# Shaping a nanobody against Bacillus pumilus acylphosphatase

A phenylalanine, set beside a proline in a surface loop, marked the site on Bacillus pumilus acylphosphatase where this nanobody was modelled. All structures and changes in binding described here were computed, and none was measured.

Target sequence: MIHYHAIITGRVQGVGFRYFVQGEAVNRGMKGWVRNTDEGHVELKVEGEQQEVLDFLKTVRKGSPFSKVTDMQMEQLPEFAHYQDFRIKG

Starting nanobody: DVQLVESGGGLVQAGGSLRLSCAASGFTFSNDNMYWGRQAPGKGREWVSFINGKGNITAYASSVKGRFTISRDNAKNTLYLQMNNLKPEDTALYYCAKYNPKTDDDDGYSWGQGTQVTVSS

Predicted starting complex, target first:
Amino acid sequence: MIHYHAIITGRVQGVGFRYFVQGEAVNRGMKGWVRNTDEGHVELKVEGEQQEVLDFLKTVRKGSPFSKVTDMQMEQLPEFAHYQDFRIKG
Amino acid sequence: DVQLVESGGGLVQAGGSLRLSCAASGFTFSNDNMYWGRQAPGKGREWVSFINGKGNITAYASSVKGRFTISRDNAKNTLYLQMNNLKPEDTALYYCAKYNPKTDDDDGYSWGQGTQVTVSS
Repeated sequence: MIHYHAIITGRVQGVGFRYFVQGEAVNRGMKGWVRNTDEGHVELKVEGEQQEVLDFLKTVRKGSPFSKVTDMQMEQLPEFAHYQDFRIKG
Repeated sequence: DVQLVESGGGLVQAGGSLRLSCAASGFTFSNDNMYWGRQAPGKGREWVSFINGKGNITAYASSVKGRFTISRDNAKNTLYLQMNNLKPEDTALYYCAKYNPKTDDDDGYSWGQGTQVTVSS
């Protein structure tokens, strides 16, 4: 079990990207959330099995068909939040 | 190999309706999120709609919400887009897409050839 925080930069708002992230997370049994930021980025937190979380983050970095991910800042978090599902916030 | 084939486009008067289909083969359709997009002449690609593998999560671009409905029939490996109250600005090439980790394309996605929708005033 690992817990990650990520900020995704690029053409990532208004292009269905949060739904892409949620869909990938649900398909992999990931828990957490994703949101649009006021700065025009996408922010997520995710918990799950180590290899599945890393594969999920790699897929998010690649992006959805109508997005263009230009950067992704990631940080492993030391404490677990114990999310019950994967939600779109905001 | 993943194949996506769109159909159902045509010429229609403003206010009319069309139903687009996307026939899918070469993968387990029910596991995959699917996307509709469109490209108008002289414009970039635009996201239109999203549906998850089960079909219970859907989303729409603001320009089409309330007028377009995405659906899927997993038994027939077919994705649909019901388009109602069509407007001239909906004129575009419409195509479906899915994530394909086997492709070396820059997007990592498989795309159909598209079906043309033309809405006259």

Residues are numbered sequentially along each chain, not by an antibody scheme.

That phenylalanine, target F66, initially lay against nanobody Y35, R45, W47 and W111. Nanobody Y109 covered the adjoining target residues G63, S64 and P65. On the helical part of the site, nanobody F50, I57 and A59 shared a patch formed by target Y19, F20 and Q22, while nanobody Y99 met target K62. Each mutant was compared with its parent sequence, the best design up to that point.

## 1. N31Y, Y35V and A97K

The mutant carrying N31Y, Y35V and A97K underperformed the parent sequence in silico. In CDR1, Y35 had rested against target F20, P65 and F66, while N31 only grazed target N27. A97 in CDR3 had just reached target P65. The mutant could not be placed reliably, but losing a ring and adding a charge beside this nonpolar patch may both have hurt.

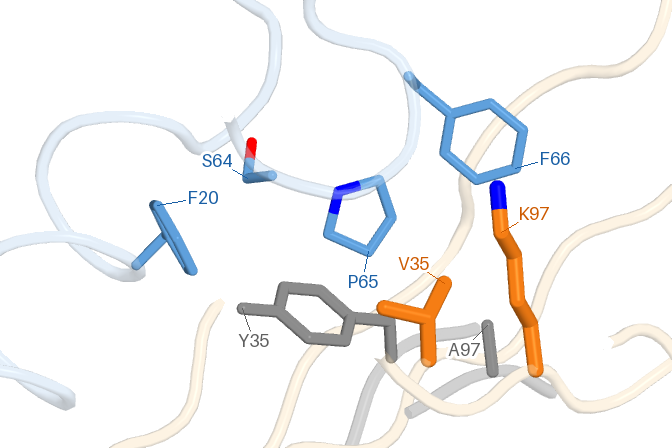
Y35V and A97K near target F20, P65 and F66, with old side chains gray, new ones orange and target residues blue. Only one of the repeated predictions is pictured each time, with dashes for its possible hydrogen bonds; the text counts only contacts that most of the models share.

## 2. G53Q

G53Q, in CDR2, underperformed in silico. The glycine had made no lasting target contact, and the mutant had no dependable pose, so contacts did not explain the result. Glutamine may have been hard to accommodate in the loop as it stood.

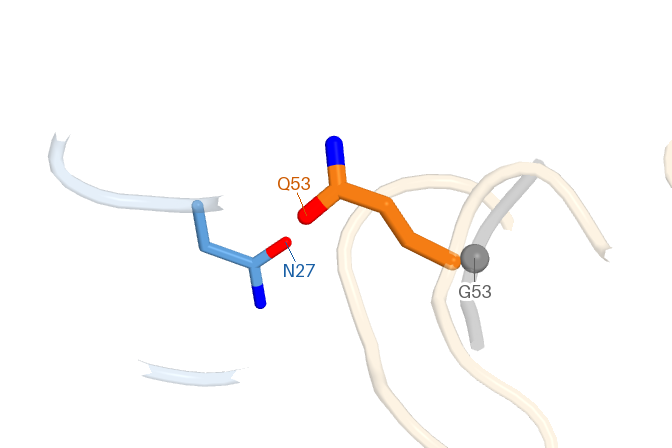
G53Q shown with target N27.

## 3. G108N

With G108N in CDR3, the mutant matched the parent sequence in silico and was not kept. Unlike glycine, asparagine brushed target K62. Nanobody D106 gained a salt bridge to target K68 and nanobody Y109 a hydrogen bond to the backbone of target S64, while nanobody Y35 lost its packing with target F66. The added polar contacts brought no net predicted gain.

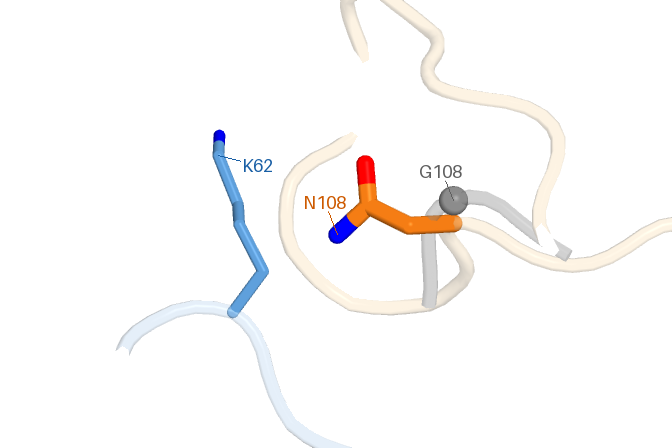
G108N shown with target K62.

## 4. Y35I, F50W and Y109W

Together, Y35I, F50W and Y109W underperformed in silico. The original rings, one from each CDR, had covered target Y19, F20 and the loop from G63 to F66, with nanobody Y109 hydrogen-bonded to the backbone of target G63. No trustworthy pose emerged. Shrinking one side chain while enlarging the others plausibly spoiled the fit.

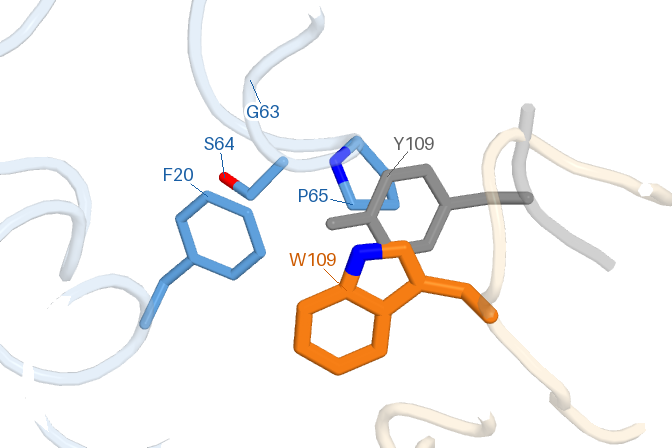
Y109W near target F20, G63, S64 and P65.

## 5. P101Y, G108N and Y109F

The CDR3 mutations P101Y, G108N and Y109F outperformed the parent sequence in silico and were all carried forward. Where proline had lacked a stable contact, Y101 lay against target E24 and hydrogen-bonded to it, a natural pairing of hydroxyl and carboxylate. N108 hydrogen-bonded to target K62. F109 gave up the bond to target G63 but still covered that residue, S64 and P65.

Nanobody A97 and Y99 also gained packing with target P65 and T59, respectively. Since G108N alone had changed little, the gain probably required at least one of the other mutations.

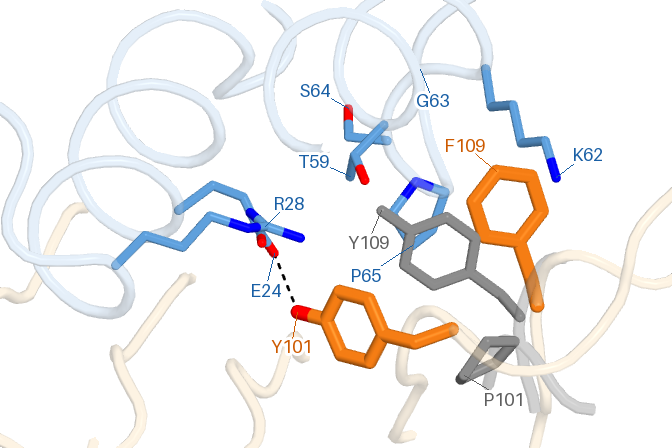
Y109F and P101Y with target E24, T59 and K62 through P65.

## 6. G53N, I57Y and Y101K

Combining G53N, I57Y and Y101K gave a mutant that underperformed in silico. In CDR2, G53 had lacked a partner and I57 had only skimmed target Q22. Lysine at 101 might have complemented target E24 in charge, but it removed the ring and hydroxyl that had engaged it. Without a reliable pose, the cause stayed unresolved.

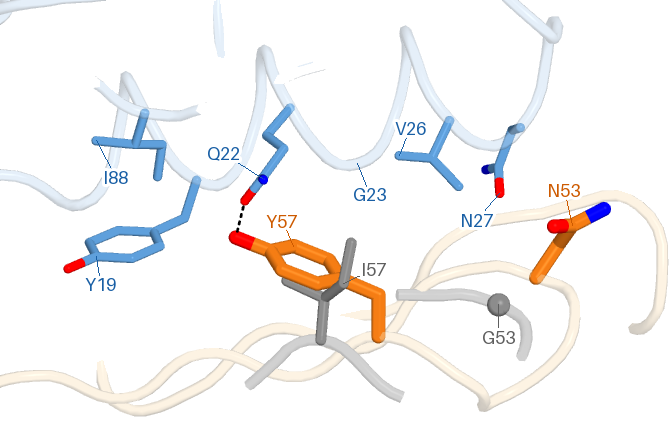
I57Y and G53N near target Y19, Q22, V26 and N27.

## 7. N33D, F50L and T58V

N33D, F50L and T58V left performance about level in silico and were not retained. In CDR1, the light contacts of N33 gave way to a hydrogen bond from D33 to target N27, but the new negative charge sat near target E24. In CDR2, L50 reached target F20 as well as Y19, and V58 grazed target Y19. Nanobody Y99 gained a hydrogen bond to the backbone of target T59, while nanobody R45 left target F66. Gains and costs may have cancelled.

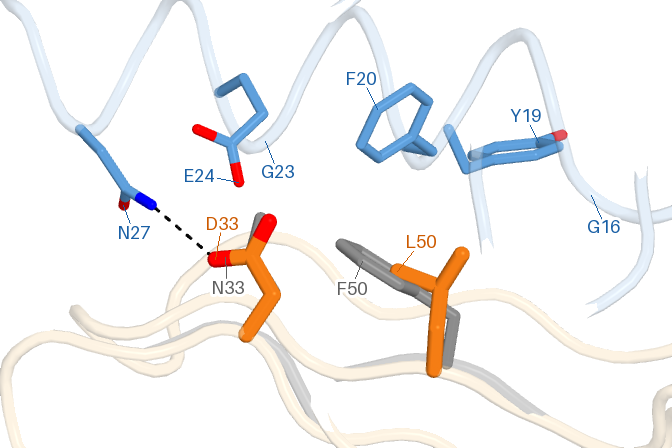
N33D and F50L with target Y19, F20, E24 and N27.

## 8. F50I

On its own, F50I performed on a par with the parent sequence in silico, so F50 stayed. The ring had leaned on target Y19, and isoleucine reached target F20 too. Nanobody W47 gained contact with target Y19 as nanobody R45 lost target F66. This CDR2 position apparently accepted a nonpolar side chain without needing a ring.

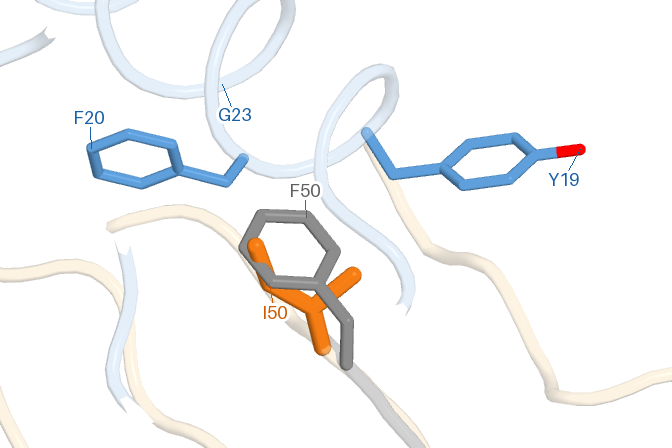
F50I beside target Y19, F20 and G23.

## 9. N33Y, F50W and A59E

The mutant with N33Y, F50W and A59E underperformed by a wide margin in silico. N33 had lightly touched the target helix between F20 and N27, while nanobody F50 and A59 had rested on target Y19. No credible pose was found. All three replacements were larger, suggesting crowding, and glutamate also put a charge where a methyl group had met a ring.

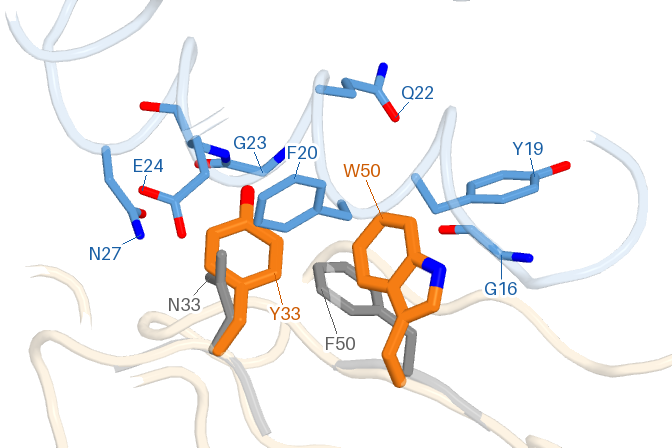
N33Y and F50W overlaid on the parent sequence's pose, near target Y19, F20, E24 and N27.

## 10. Y99L

A single CDR3 mutation, Y99L, far outperformed the parent sequence in silico and was adopted. Tyrosine had lain against target T59 and K62, whereas leucine met target F20. A compact, branched hydrocarbon probably suited that phenyl ring better than the longer tyrosine had suited its more polar partners.

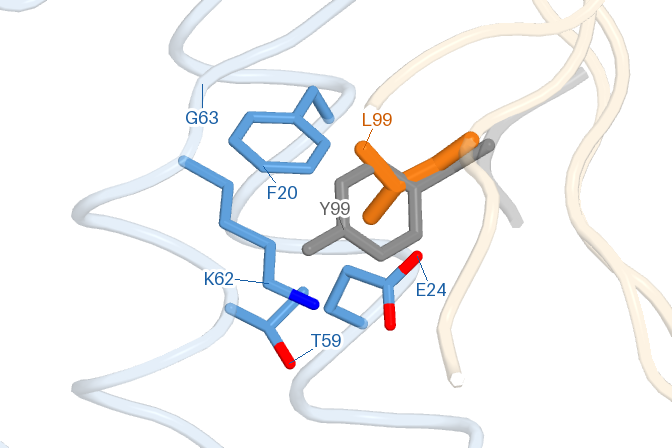
Y99L among target F20, E24, T59 and K62.

## 11. Y35L, A97K and L99G

With Y35L, A97K and L99G, the nanobody underperformed heavily in silico. L35 kept target P65 and F66 but lost target F20 and S64, and G99 barely reached target F20 and P65. K97 still met target P65, now bringing a charge to a nonpolar contact. Framework R45 and Y95 lost target F66, and nanobody Y101 lost its hydrogen bond to target E24 while gaining contact with target K62. Uncovering target F20 was a plausible cost, though not an isolated one.

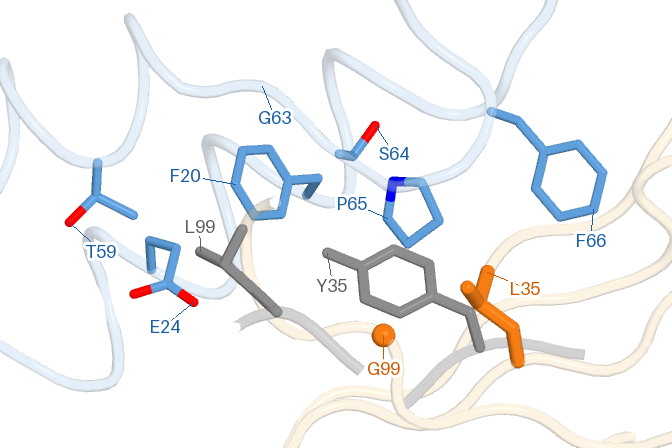
Y35L and L99G with target F20, S64, P65 and F66.

## 12. Y35F

Y35F outperformed in silico and joined the parent sequence. This CDR1 ring kept the same partners, target F20, S64, P65 and F66, so the hydroxyl had probably been a burden in largely nonpolar surroundings. In CDR3, L99 gained packing and N100 a backbone hydrogen bond, both with target K62.

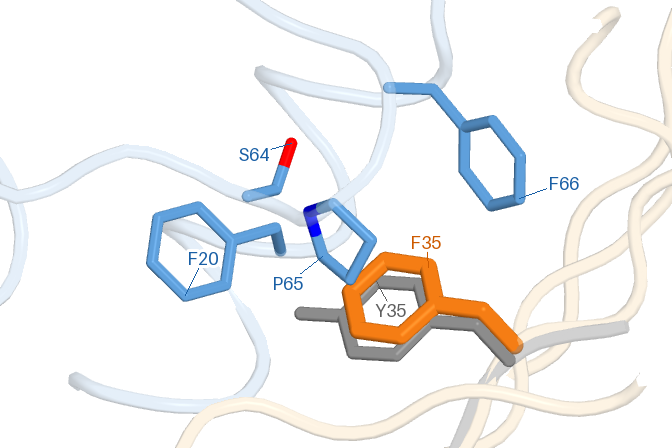
Y35F beside target F20, S64, P65 and F66.

## 13. D106T

D106T made no appreciable difference in silico and was set aside. Neither side chain held a target contact at this CDR3 position, which may be why removing the charge mattered little.

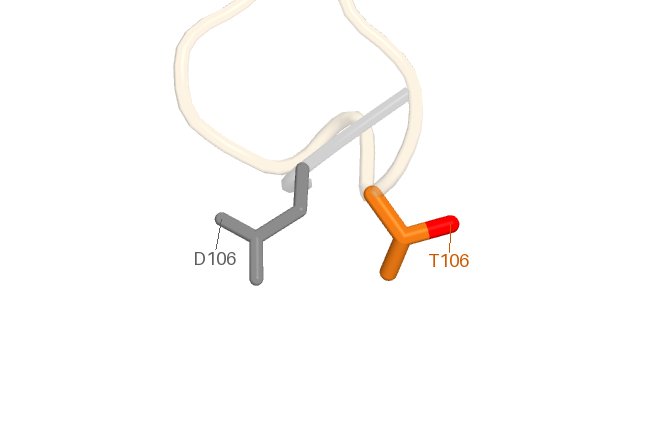
D106T, with no target residue near enough to be drawn.

## 14. K98F

The K98F mutant greatly underperformed the parent sequence in silico. Both side chains only brushed target P65, but nanobody N100 lost its backbone hydrogen bond to target K62. Lysine may have supported the shape of CDR3, a role that its direct target contacts would not reveal.

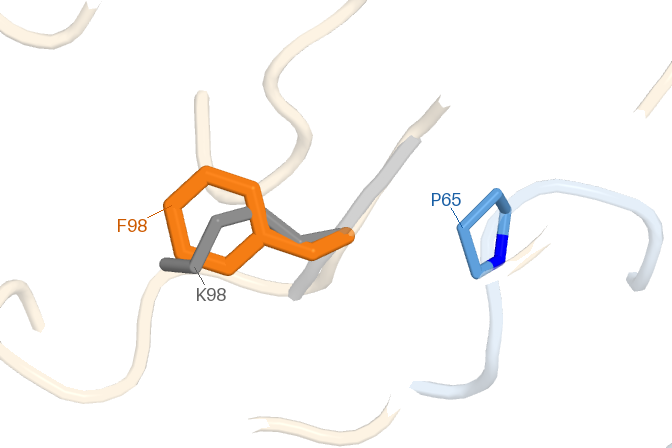
K98F shown with target P65.

## 15. N108D

After N108D, performance in silico was essentially unchanged, and asparagine was kept. In this parent sequence, N108 in CDR3 simply rested against target K62, and aspartate did the same. Placing opposite charges together produced no modelled salt bridge.

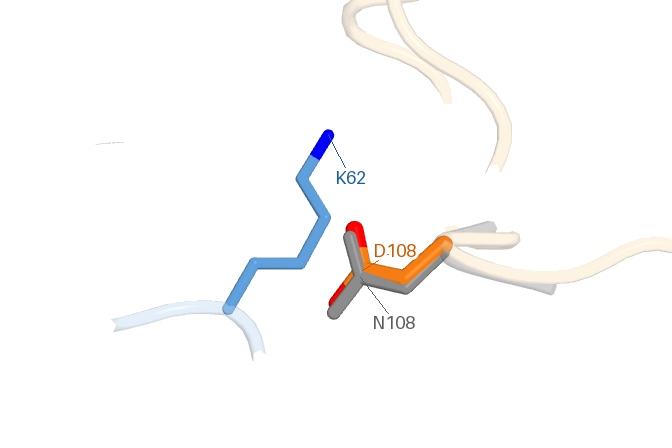
N108D beside target K62.

## 16. F35L, N100Q and Y101H

F35L, N100Q and Y101H together underperformed severely in silico. Each replaced an engaged residue: F35 had fitted against target F20 and S64 through F66, N100 had made a backbone hydrogen bond to target K62, and Y101 had met target E24 and T59. The mutant's pose was uncertain. Leucine's smaller surface and histidine's shorter reach were both possible causes.

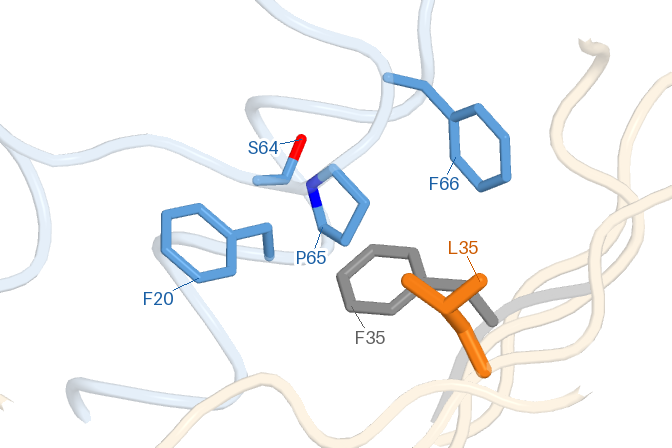
F35L near target F20, S64, P65 and F66.

## 17. N52G, G53Q and N56G

The CDR2 mutations N52G, G53Q and N56G outperformed the parent sequence in silico and were kept. Q53 settled against target N27 and hydrogen-bonded to it, as two amides readily can. G52 gave up faint contacts with target G23 and N27, and position 56 remained without a partner. Nanobody L99 exchanged target K62 for P65, and nanobody Y101 lost target T59.

G53Q alone had underperformed in mutant 2. The flanking glycines may have given glutamine room or flexibility, although the parent sequence had also changed elsewhere.

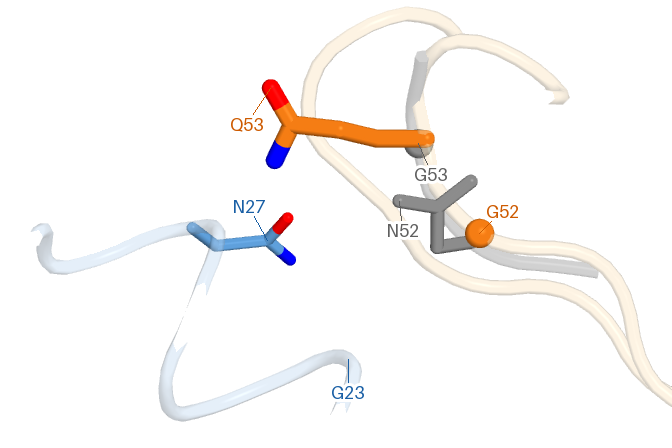
G53Q and N52G with target G23 and N27.

## The resulting design and what the target favored

The best design was mutant 17, which far outperformed the starting nanobody in silico and had a confidently predicted interface. It carried Y35F, N52G, G53Q, N56G, Y99L, P101Y, G108N and Y109F.

Final nanobody: DVQLVESGGGLVQAGGSLRLSCAASGFTFSNDNMFWGRQAPGKGREWVSFIGQKGGITAYASSVKGRFTISRDNAKNTLYLQMNNLKPEDTALYYCAKLNYKTDDDDNFSWGQGTQVTVSS

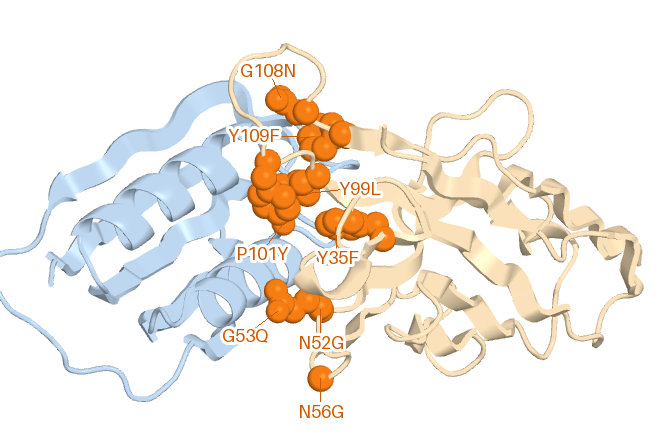
The whole final complex, with the target pale blue, the nanobody pale orange and side chains that differ from the start as orange spheres.

The predictions favored a nonpolar core over target F20, P65 and F66. The clearest evidence was for phenylalanine at nanobody position 35 and leucine at 99, each tested alone. Nanobody A97, F109 and framework R45, W47, Y95 and W111 completed the cover over the target loop. Against target Y19 and F20, nanobody position 50 accepted phenylalanine, isoleucine or leucine.

Around that core, the favored design used neutral hydrogen-bonding side chains: Y101 for target E24, N33 for target E24 and N27, and Q53, with glycines nearby, for target N27. Charge at nanobody positions 106 and 108 made little difference.

The predictions argued against replacing nanobody K98 with phenylalanine. Less certainly, because these appeared only in combinations, they disfavored aliphatic side chains at 35, tryptophan at 50, lysine at 97, glycine at 99, lysine or histidine at 101, and added bulk at 33 and 59.